Designing a nanobody against a Verrucomicrobiota acyl carrier protein

The starting design is a 123-residue nanobody modelled against a helix near the N-terminus of an acyl carrier protein from Verrucomicrobiota, and against the loops beside that helix.

Target sequence: MPDSRLPRLQRIFRDVLDEPSLQLAEDFSTAAHPEWDSVVMVQIVLAVEQEFGCELEMAQVAEIKSVADILRCLP

Starting design: QVQLVESGGGLAKPGGSLRLSCVATGTDSDYVGKGWYRQAPGKDRELVAEIYDDGDTYYADSVKGRFTISRDDAKNAVYLQMSDLKSEDTAVYYCNIAKIVTEGSIEYLQEYWGQGTRVTVSS

Predicted structure:
């Protein structure tokens, strides 16, 4: 089954980072993208919880370094 | 080669309606998302609406209640019904489709864009 979570995450990242042309991949990471800082992380997590109807635990959030990490947290 | 062809743009009066159509050719129907974006003069391209492969939709706040996205998978098509048009809806509208591509072990989105269809709303 195609994974529609990635296009939803791309929309979220484009909105939070105010980068309407951003192209998202699983390996998009905090290490390679310093604009994904702690403030942006909070905004991304809140948007993800709203979009997917979930609640991420603080321990899960602390482990997020990339889009792939976010995907592993989703239902 | 994947090609997206938009149609249905044109001139409308405020309060009027237009229906945009987009047909994709040259690809299989394994998309994870289809959408409409628009770009007004001097502004960045913005997302208007998306429809995902499970049928769920997203709309920008500025168009909620006025625009409806739909699809016809047999025709590999996506549509945007625009109602209660306003002058701020004036823009070039672009069709977009997204599919997941894997290179090595990494998944990423491959997006395809149409050429755009112009919508002008003027009193």
């Amino acid at each position: 089954m195609p994974d529609s979570r990635l296009p939803r995450l791309q929309r979220i990242f484009r909105d939070v980072l105010d980068e309407p042309s951003l192209q998202l991949a699983e390996d998009f990471s905090t290490a390679a993208h310093p604009e994904w800082d702690s403030v942006v992380m909070v905004q991304i997590v809140l948007a993800v919880e709203q979009e997917f109807g979930c609640e991420l635990e603080m321990a899960q959030v602390a482990e997020i370094k990339s889009v792939a990490d976010i995907l592993r947290c989703l239902p | 080669q994947v090609q997206l062809v938009e149609s249905g743009g044109g001139l409308a009066k405020p309060g009027g309606s237009l229906r945009l159509s987009c047909v994709a050719t040259g690809t299989d129907s394994d998309y994870v998302g289809k959408g409409w974006y628009r770009q007004a003069p001097g502004k960045d391209r913005e997302l208007v609406a998306e429809i995902y492969d499970d049928g769920d939709t997203y709309y920008a706040d500025s168009v909620k209640g006025r625009f409806t996205i739909s699809r016809d998978d047999a025709k590999n098509a996506v549509y945007l019904q625009m109602s209660d048009l306003k002058s701020e809806d004036t823009a070039v509208y672009y069709c977009n489709i997204a599919k997941i591509v894997t290179e090595g072990s990494i998944e990423y989105l491959q997006e395809y864009w149409g050429q755009g269809t112009r919508v002008t709303v003027s009193s």

Numbering is sequential along each chain, with no antibody scheme. The nanobody's CDR2 faces the target helix at Pro7, Arg8 and Arg11, while CDR3 follows the target loop from Leu24 to Asp27 and reaches back to the helix. Framework residues meet target Arg11, Arg14 and Pro20. All structures and outcomes here come from computation, with nothing measured by experiment. Each round makes replacements in the working design, the best nanobody so far.

Round 1. Problem: Binder Val32 rests against target Asp3 and Pro7, and Ile106 against target Asp27. What follows from Val32 to Leu with Ile106 to Leu? Solution: Predicted affinity is lower, and the starting design stays. No reliable pose emerges, so contacts cannot explain why these conservative replacements fall short.

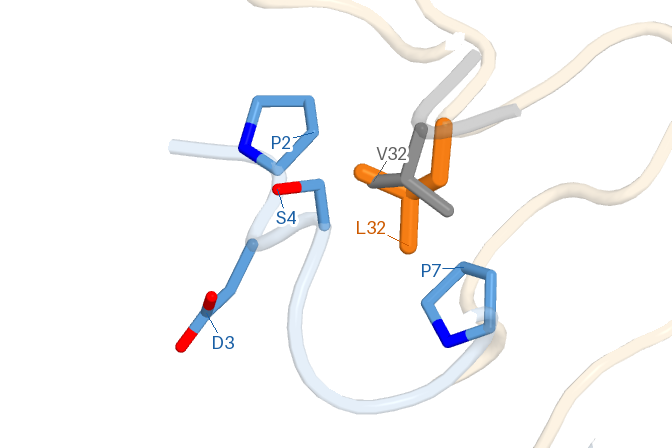
Val32 to Leu near target Asp3 and Pro7, with the old side chain gray, the new one orange and target residues blue. Only one of the repeated predictions is pictured each time, with dashes for its possible hydrogen bonds; the description keeps to bonds found in a majority of the models.

Round 2. Problem: Consider Val32 to Gly, Tyr52 to His and Glu107 to Tyr. Val32 touches target Asp3 and Pro7; Tyr52 lies on target Ser4, Pro7 and Arg8 and hydrogen-bonds to Arg11; Glu107 pairs backbones with target Glu26. How does the variant fare? Solution: It scores far below the working design and is dropped. Its placement is uncertain, though losing the tyrosine's broad contact with the helix is a plausible cost.

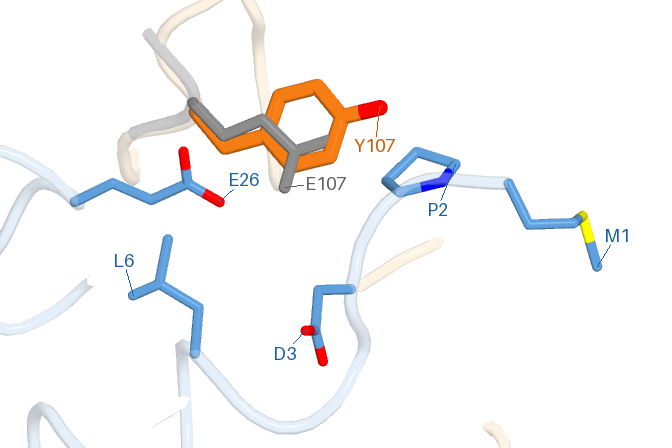
Glu107 to Tyr, with target Asp3, Leu6 and Glu26.

Round 3. Problem: Binder Asp56 forms a salt bridge with target Arg8, and Ile100 touches target Asp3. What do Asp56 to Tyr and Ile100 to Tyr do? Solution: The predicted effect is negative, and neither is kept. The complex cannot be modelled confidently; the lost charge or the added bulk could be responsible.

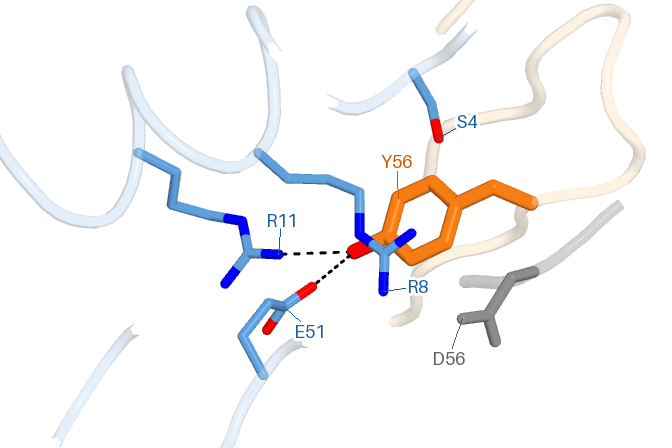
Asp56 to Tyr, with target Arg8, Arg11 and Glu51.

Round 4. Problem: Tyr58 to Arg and Tyr108 to Asn replace rings that lie against target Arg11 and Ala25, respectively. What is the effect? Solution: The pair scores below the working design and is discarded. There is no dependable pose, but a new arginine near target Arg11 might be repelled.

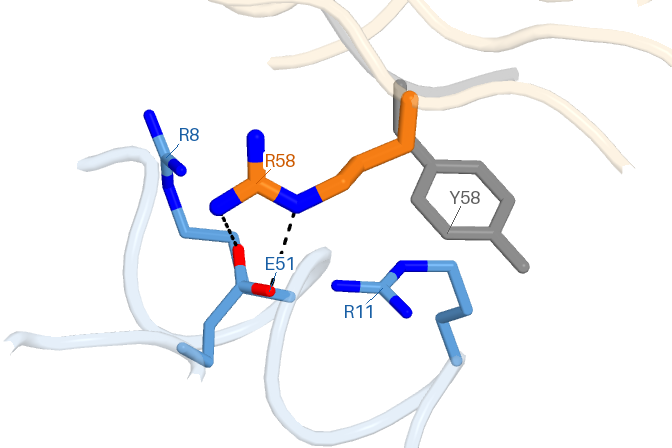
Tyr58 to Arg, with target Arg8, Arg11 and Glu51.

Round 5. Problem: Binder Tyr31 has no steady contact, while Glu107 bonds through its backbone to target Glu26, close to that residue's like charge. What comes of Tyr31 to Ile and Glu107 to Phe? Solution: Predicted affinity is about the same, so the working design stands. Phe107 keeps the backbone bonds without the charge conflict, and Ile100 gains contact with target Pro2 and Leu6. Position 107 may tolerate the swap because those bonds use its main chain.

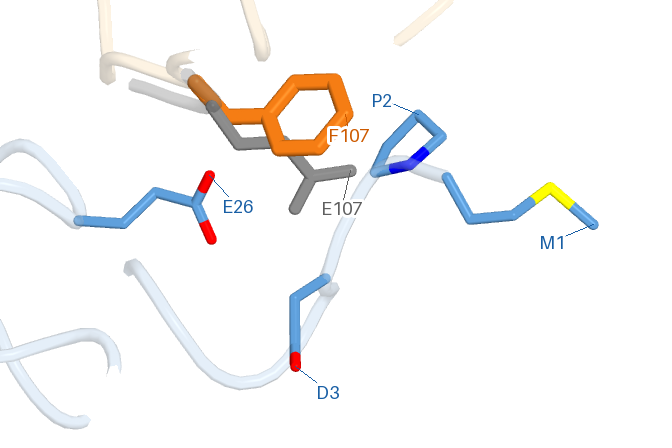
Glu107 to Phe, with target Pro2, Asp3 and Glu26.

Round 6. Problem: Binder Tyr52 covers part of the target helix, and Asp54 forms a salt bridge with target Arg8. How do Tyr52 to Asp and Asp54 to Asn compare? Solution: Predicted affinity is much lower, and both are dropped. No pose is trustworthy. An acid at 52 probably cannot make up for both the ring and the charge at 54.

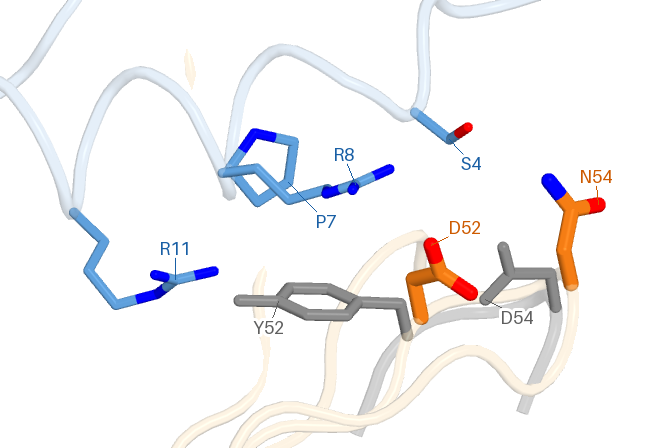
Tyr52 to Asp and Asp54 to Asn, with target Pro7, Arg8 and Arg11.

Round 7. Problem: Binder Asp54 and Asp56 both pair with target Arg8, and Glu107 sits against target Glu26. What happens with Asp54 to Trp, Asp56 to Gln and Glu107 to Lys? Solution: This variant scores below the working design and is set aside. Its contacts are unresolved. Removing both acidic partners of Arg8 is a likely cost, which could mask any effect of the lysine.

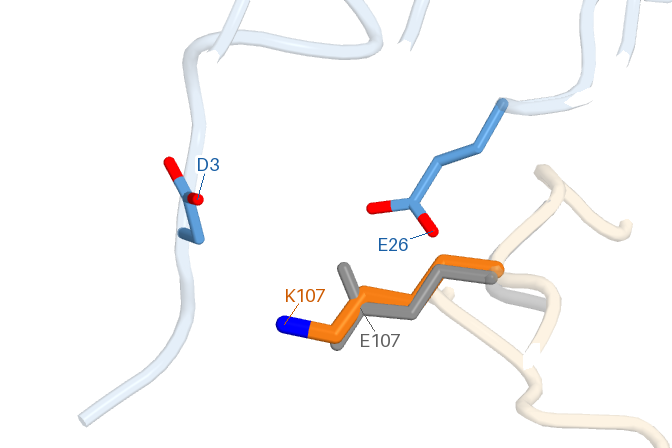
Glu107 to Lys, with target Asp3 and Glu26.

Round 8. Problem: Binder Tyr52 lies on the target helix, Ser105 grazes target Glu26, and Tyr108 touches target Ala25. What do Tyr52 to Thr, Ser105 to Asn and Tyr108 to Arg bring? Solution: Their predicted effect is negative, so none is retained. The model gives no firm placement, but threonine may be too short to cover the tyrosine's patch.

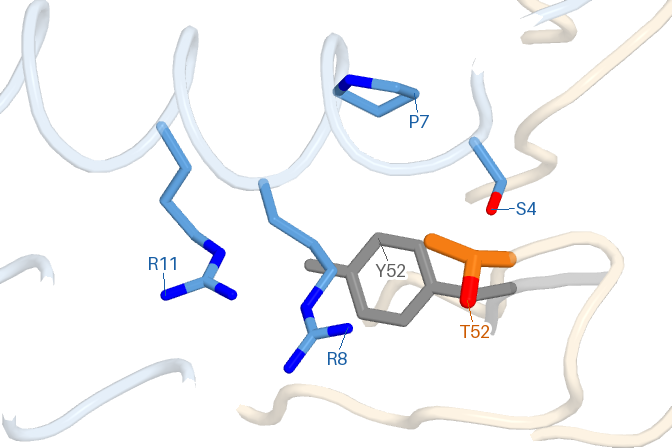
Tyr52 to Thr, with target Ser4, Pro7, Arg8 and Arg11.

Round 9. Problem: Binder Gly33 makes no steady contact, and Asp53 only brushes target Pro2 and Ser4. What results from Gly33 to Ala and Asp53 to Glu? Solution: Predicted affinity is higher, and both enter the working design. Ala33 now meets target Pro7, Glu53 remains peripheral, and binder Glu111 loses a hydrogen bond to target Gln10. The added methyl group plausibly fills space beside the proline ring, though the two replacements are not tested apart.

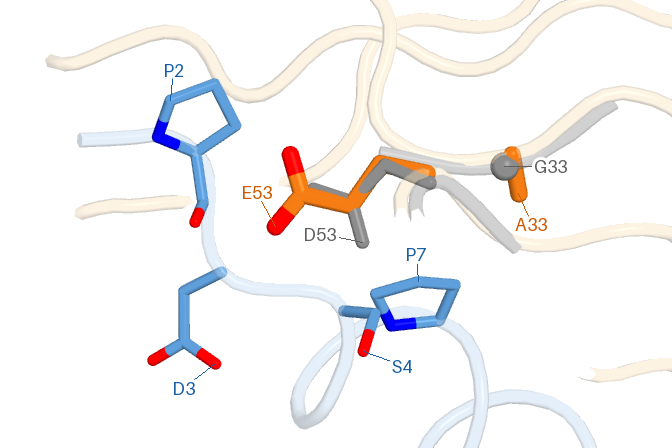
Asp53 to Glu and Gly33 to Ala, with target Pro2, Ser4 and Pro7.

Round 10. Problem: Binder Tyr52 hydrogen-bonds to target Arg11, and Asp54 pairs with target Arg8. How do Tyr52 to Phe and Asp54 to Phe fare? Solution: They score far below the working design and are dropped. Phe52 keeps the ring's packing but lacks the hydrogen bond. Phe54 trades the salt bridge for contact with target Met1 and Asp3, and binder Glu53 comes near the like charge of Asp3. Packing alone seems a poor substitute for polar bonds to these arginines.

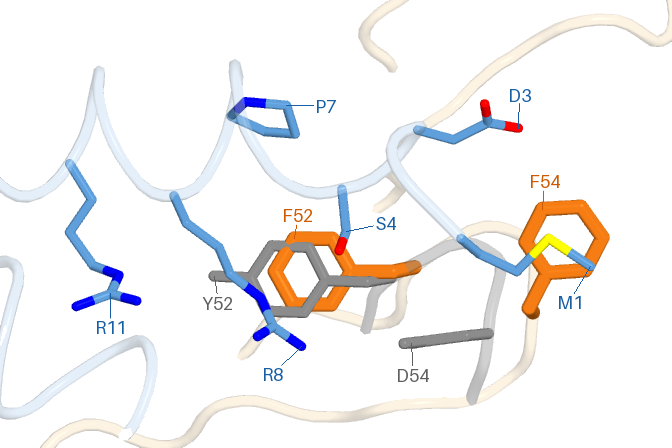
Tyr52 to Phe and Asp54 to Phe, with target Met1, Asp3, Arg8 and Arg11.

Round 11. Problem: Tyr52 to Asn, Asp56 to Tyr and Glu107 to Asp alter partners of target Arg11, Arg8 and Glu26, respectively. What is the result? Solution: The predicted effect is strongly negative, and the working design stays. Asn52 hardly reaches the target. Tyr56 lies on target Arg8 and hydrogen-bonds to target Glu51 but makes no salt bridge, while Asp107 keeps the charge conflict and loses a hydrogen bond. A weaker hold on the helix probably contributes.

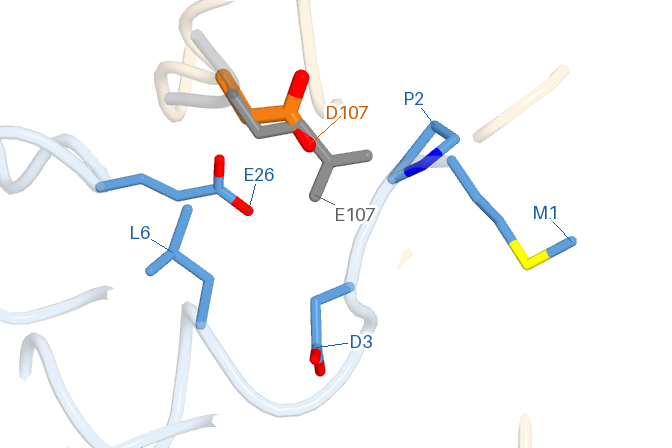
Glu107 to Asp, with target Asp3, Leu6 and Glu26.

Round 12. Problem: Binder Tyr31 has no steady partner, Ile100 touches target Asp3, and Ser105 skims target Glu26. What do Tyr31 to Ile, Ile100 to Leu and Ser105 to Gly do? Solution: The variant scores above the working design and takes its place. Leu100 rests on target Leu6 instead of Asp3, while Ile31 and Gly105 add no contacts. Pairing two nonpolar side chains is a reasonable explanation, although the other replacements could act through loop shape.

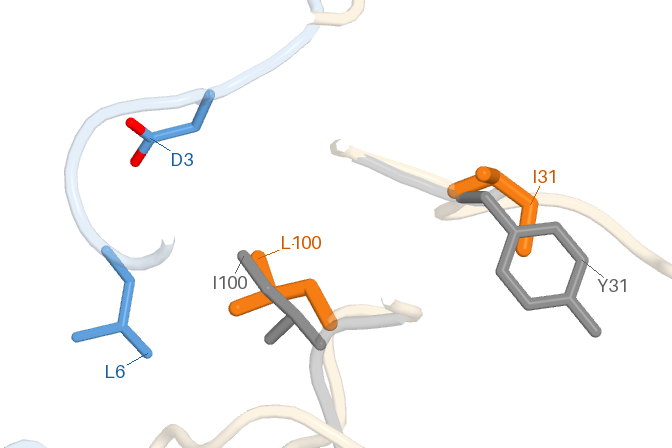
Ile100 to Leu and Tyr31 to Ile, with target Asp3 and Leu6.

Round 13. Problem: Binder Glu50, Asp56 and Glu111 form salt bridges with target Arg11, Arg8 and Arg14, respectively. What follows from Glu50 to Asp, Asp56 to Gln and Glu111 to Tyr? Solution: Predicted affinity is far lower, and none is kept. Asp50 has no steady contact, Gln56 hydrogen-bonds to target Arg8, and Tyr111 bonds to target Gln10. Binder Asp44 also leaves target Pro20. Neutral hydrogen bonds apparently do not repay the lost charge pairs.

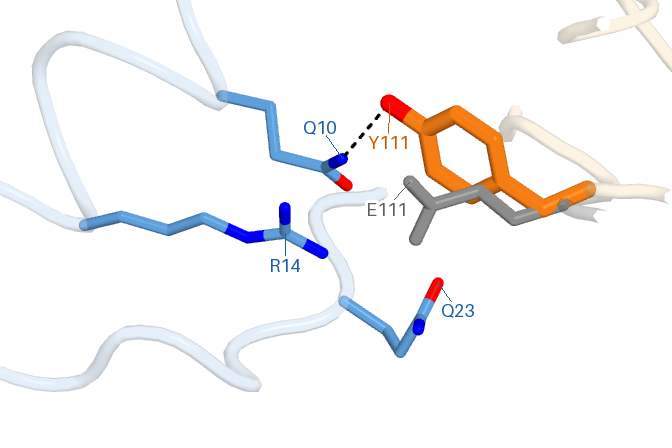
Glu111 to Tyr, with target Gln10, Arg14 and Gln23.

Round 14. Problem: Binder Glu53 now touches target Pro2, and Glu107 lies near the target acids Asp3 and Glu26. What comes of Glu53 to Ser and Glu107 to Arg? Solution: The predicted effect is positive, and both are carried forward. Ser53 hydrogen-bonds to the backbone of target Pro2. Arg107 keeps its backbone bonds and forms salt bridges with both acids, though it approaches target Arg5. Either the new hydrogen bond or the switch from repulsion to attraction may help.

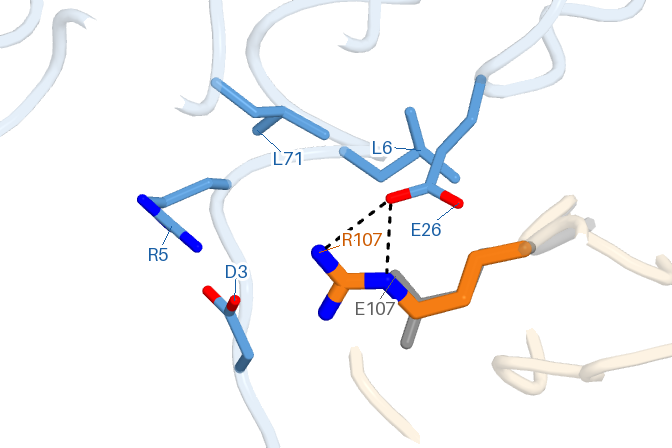
Glu107 to Arg, with target Asp3, Arg5 and Glu26.

Round 15. Problem: Binder Val32 contacts target Pro2, Asp3 and Pro7, and Arg107 bridges target Asp3 and Glu26. How do Val32 to Ala and Arg107 to Leu compare? Solution: They score about level with the working design, which stays. Ala32 touches only target Pro7. Leu107 keeps the backbone bonds and meets target Leu6, and Leu100 gains target Pro2 and Asp3. New packing may offset the lost salt bridges.

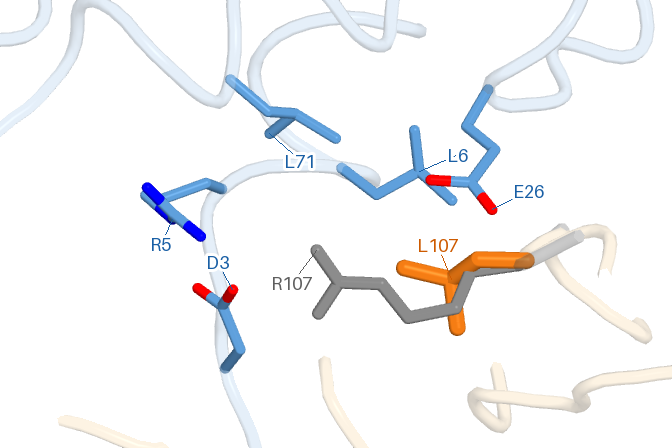
Arg107 to Leu, with target Asp3, Leu6 and Glu26.

Round 16. Problem: Binder Ala33 sits against target Pro7, and Arg107 pairs with target Asp3 and Glu26. What happens with Ala33 to Gly and Arg107 to Leu? Solution: Predicted affinity is lower, so both are dropped. Gly33 loses the proline, and Leu107 gives up the salt bridges without reaching target Leu6, although binder Glu50 regains a bridge to target Arg11. The contrast with round 15 suggests that the methyl at 33 matters, but position 32 also differs.

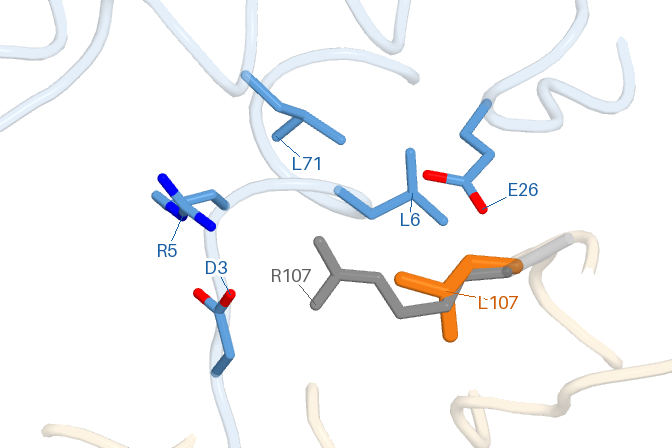
Arg107 to Leu, with target Asp3, Arg5, Leu6 and Glu26.

Round 17. Problem: Binder Val32 touches target Pro2, Asp3 and Pro7, while Ala98 and Val101 have no steady contacts. What do Val32 to Ala, Ala98 to Gln and Val101 to Ile bring? Solution: The predicted effect is roughly neutral, and the working design is unchanged. Gln98 hydrogen-bonds to target Gln10 and Glu50 pairs with target Arg11, but Ala32 keeps only target Pro7, Leu100 leaves target Leu6, and Ile101 adds no contact. Gains and losses may cancel.

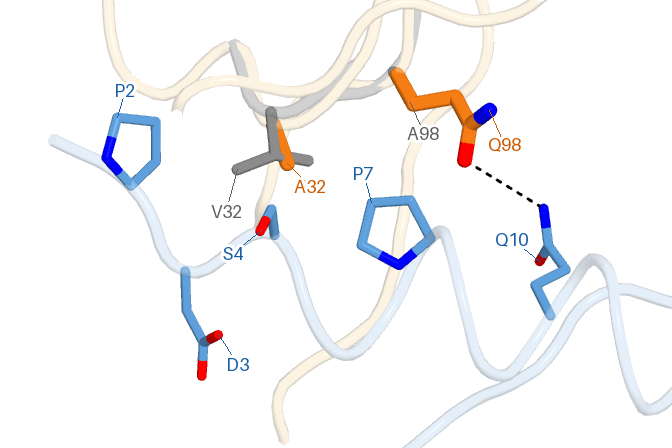
Val32 to Ala and Ala98 to Gln, with target Pro2, Pro7 and Gln10.

The best design is the one from round 14, with predicted affinity far higher than the start. Its net replacements are Tyr31 to Ile, Gly33 to Ala, Asp53 to Ser, Ile100 to Leu, Ser105 to Gly and Glu107 to Arg.

Final design: QVQLVESGGGLAKPGGSLRLSCVATGTDSDIVAKGWYRQAPGKDRELVAEIYSDGDTYYADSVKGRFTISRDDAKNAVYLQMSDLKSEDTAVYYCNIAKLVTEGGIRYLQEYWGQGTRVTVSS

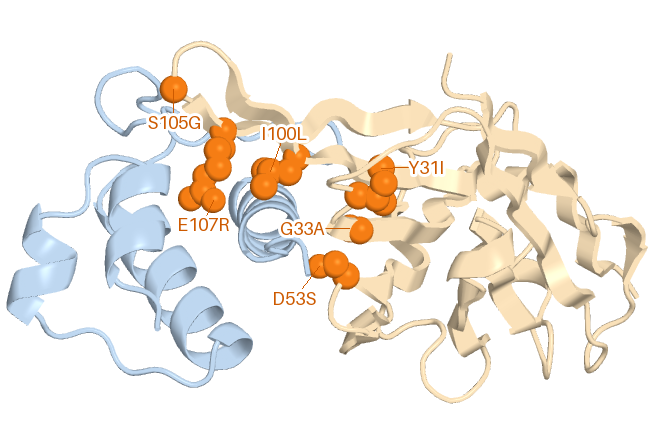
The whole final complex, with the target pale blue, the binder pale orange and side chains that differ from the start as orange spheres.

The predictions favor a binder that meets the target's helix arginines with acids and tyrosines: Asp54 and Asp56 for Arg8, Tyr52 and Tyr58 for Arg11, and Glu111 and Tyr37 for Arg14. Every variant that replaces Tyr52, Asp54 or Asp56 scores lower, although each carries other replacements too.

Around target Leu6 and Pro7 they favor fitted nonpolar side chains, such as binder Ala33, Leu100 and Leu109, with a small hydrogen-bond donor at 53 beside target Pro2. Binder position 107 should keep its backbone pairing with target Glu26. Arginine suits the nearby acids, though phenylalanine and leucine each appear in a variant that holds level.

The predictions argue against shrinking Tyr52, trading the arginines' acidic partners for neutral or aromatic residues, and probably against leaving target Pro7 without a side chain at binder position 33.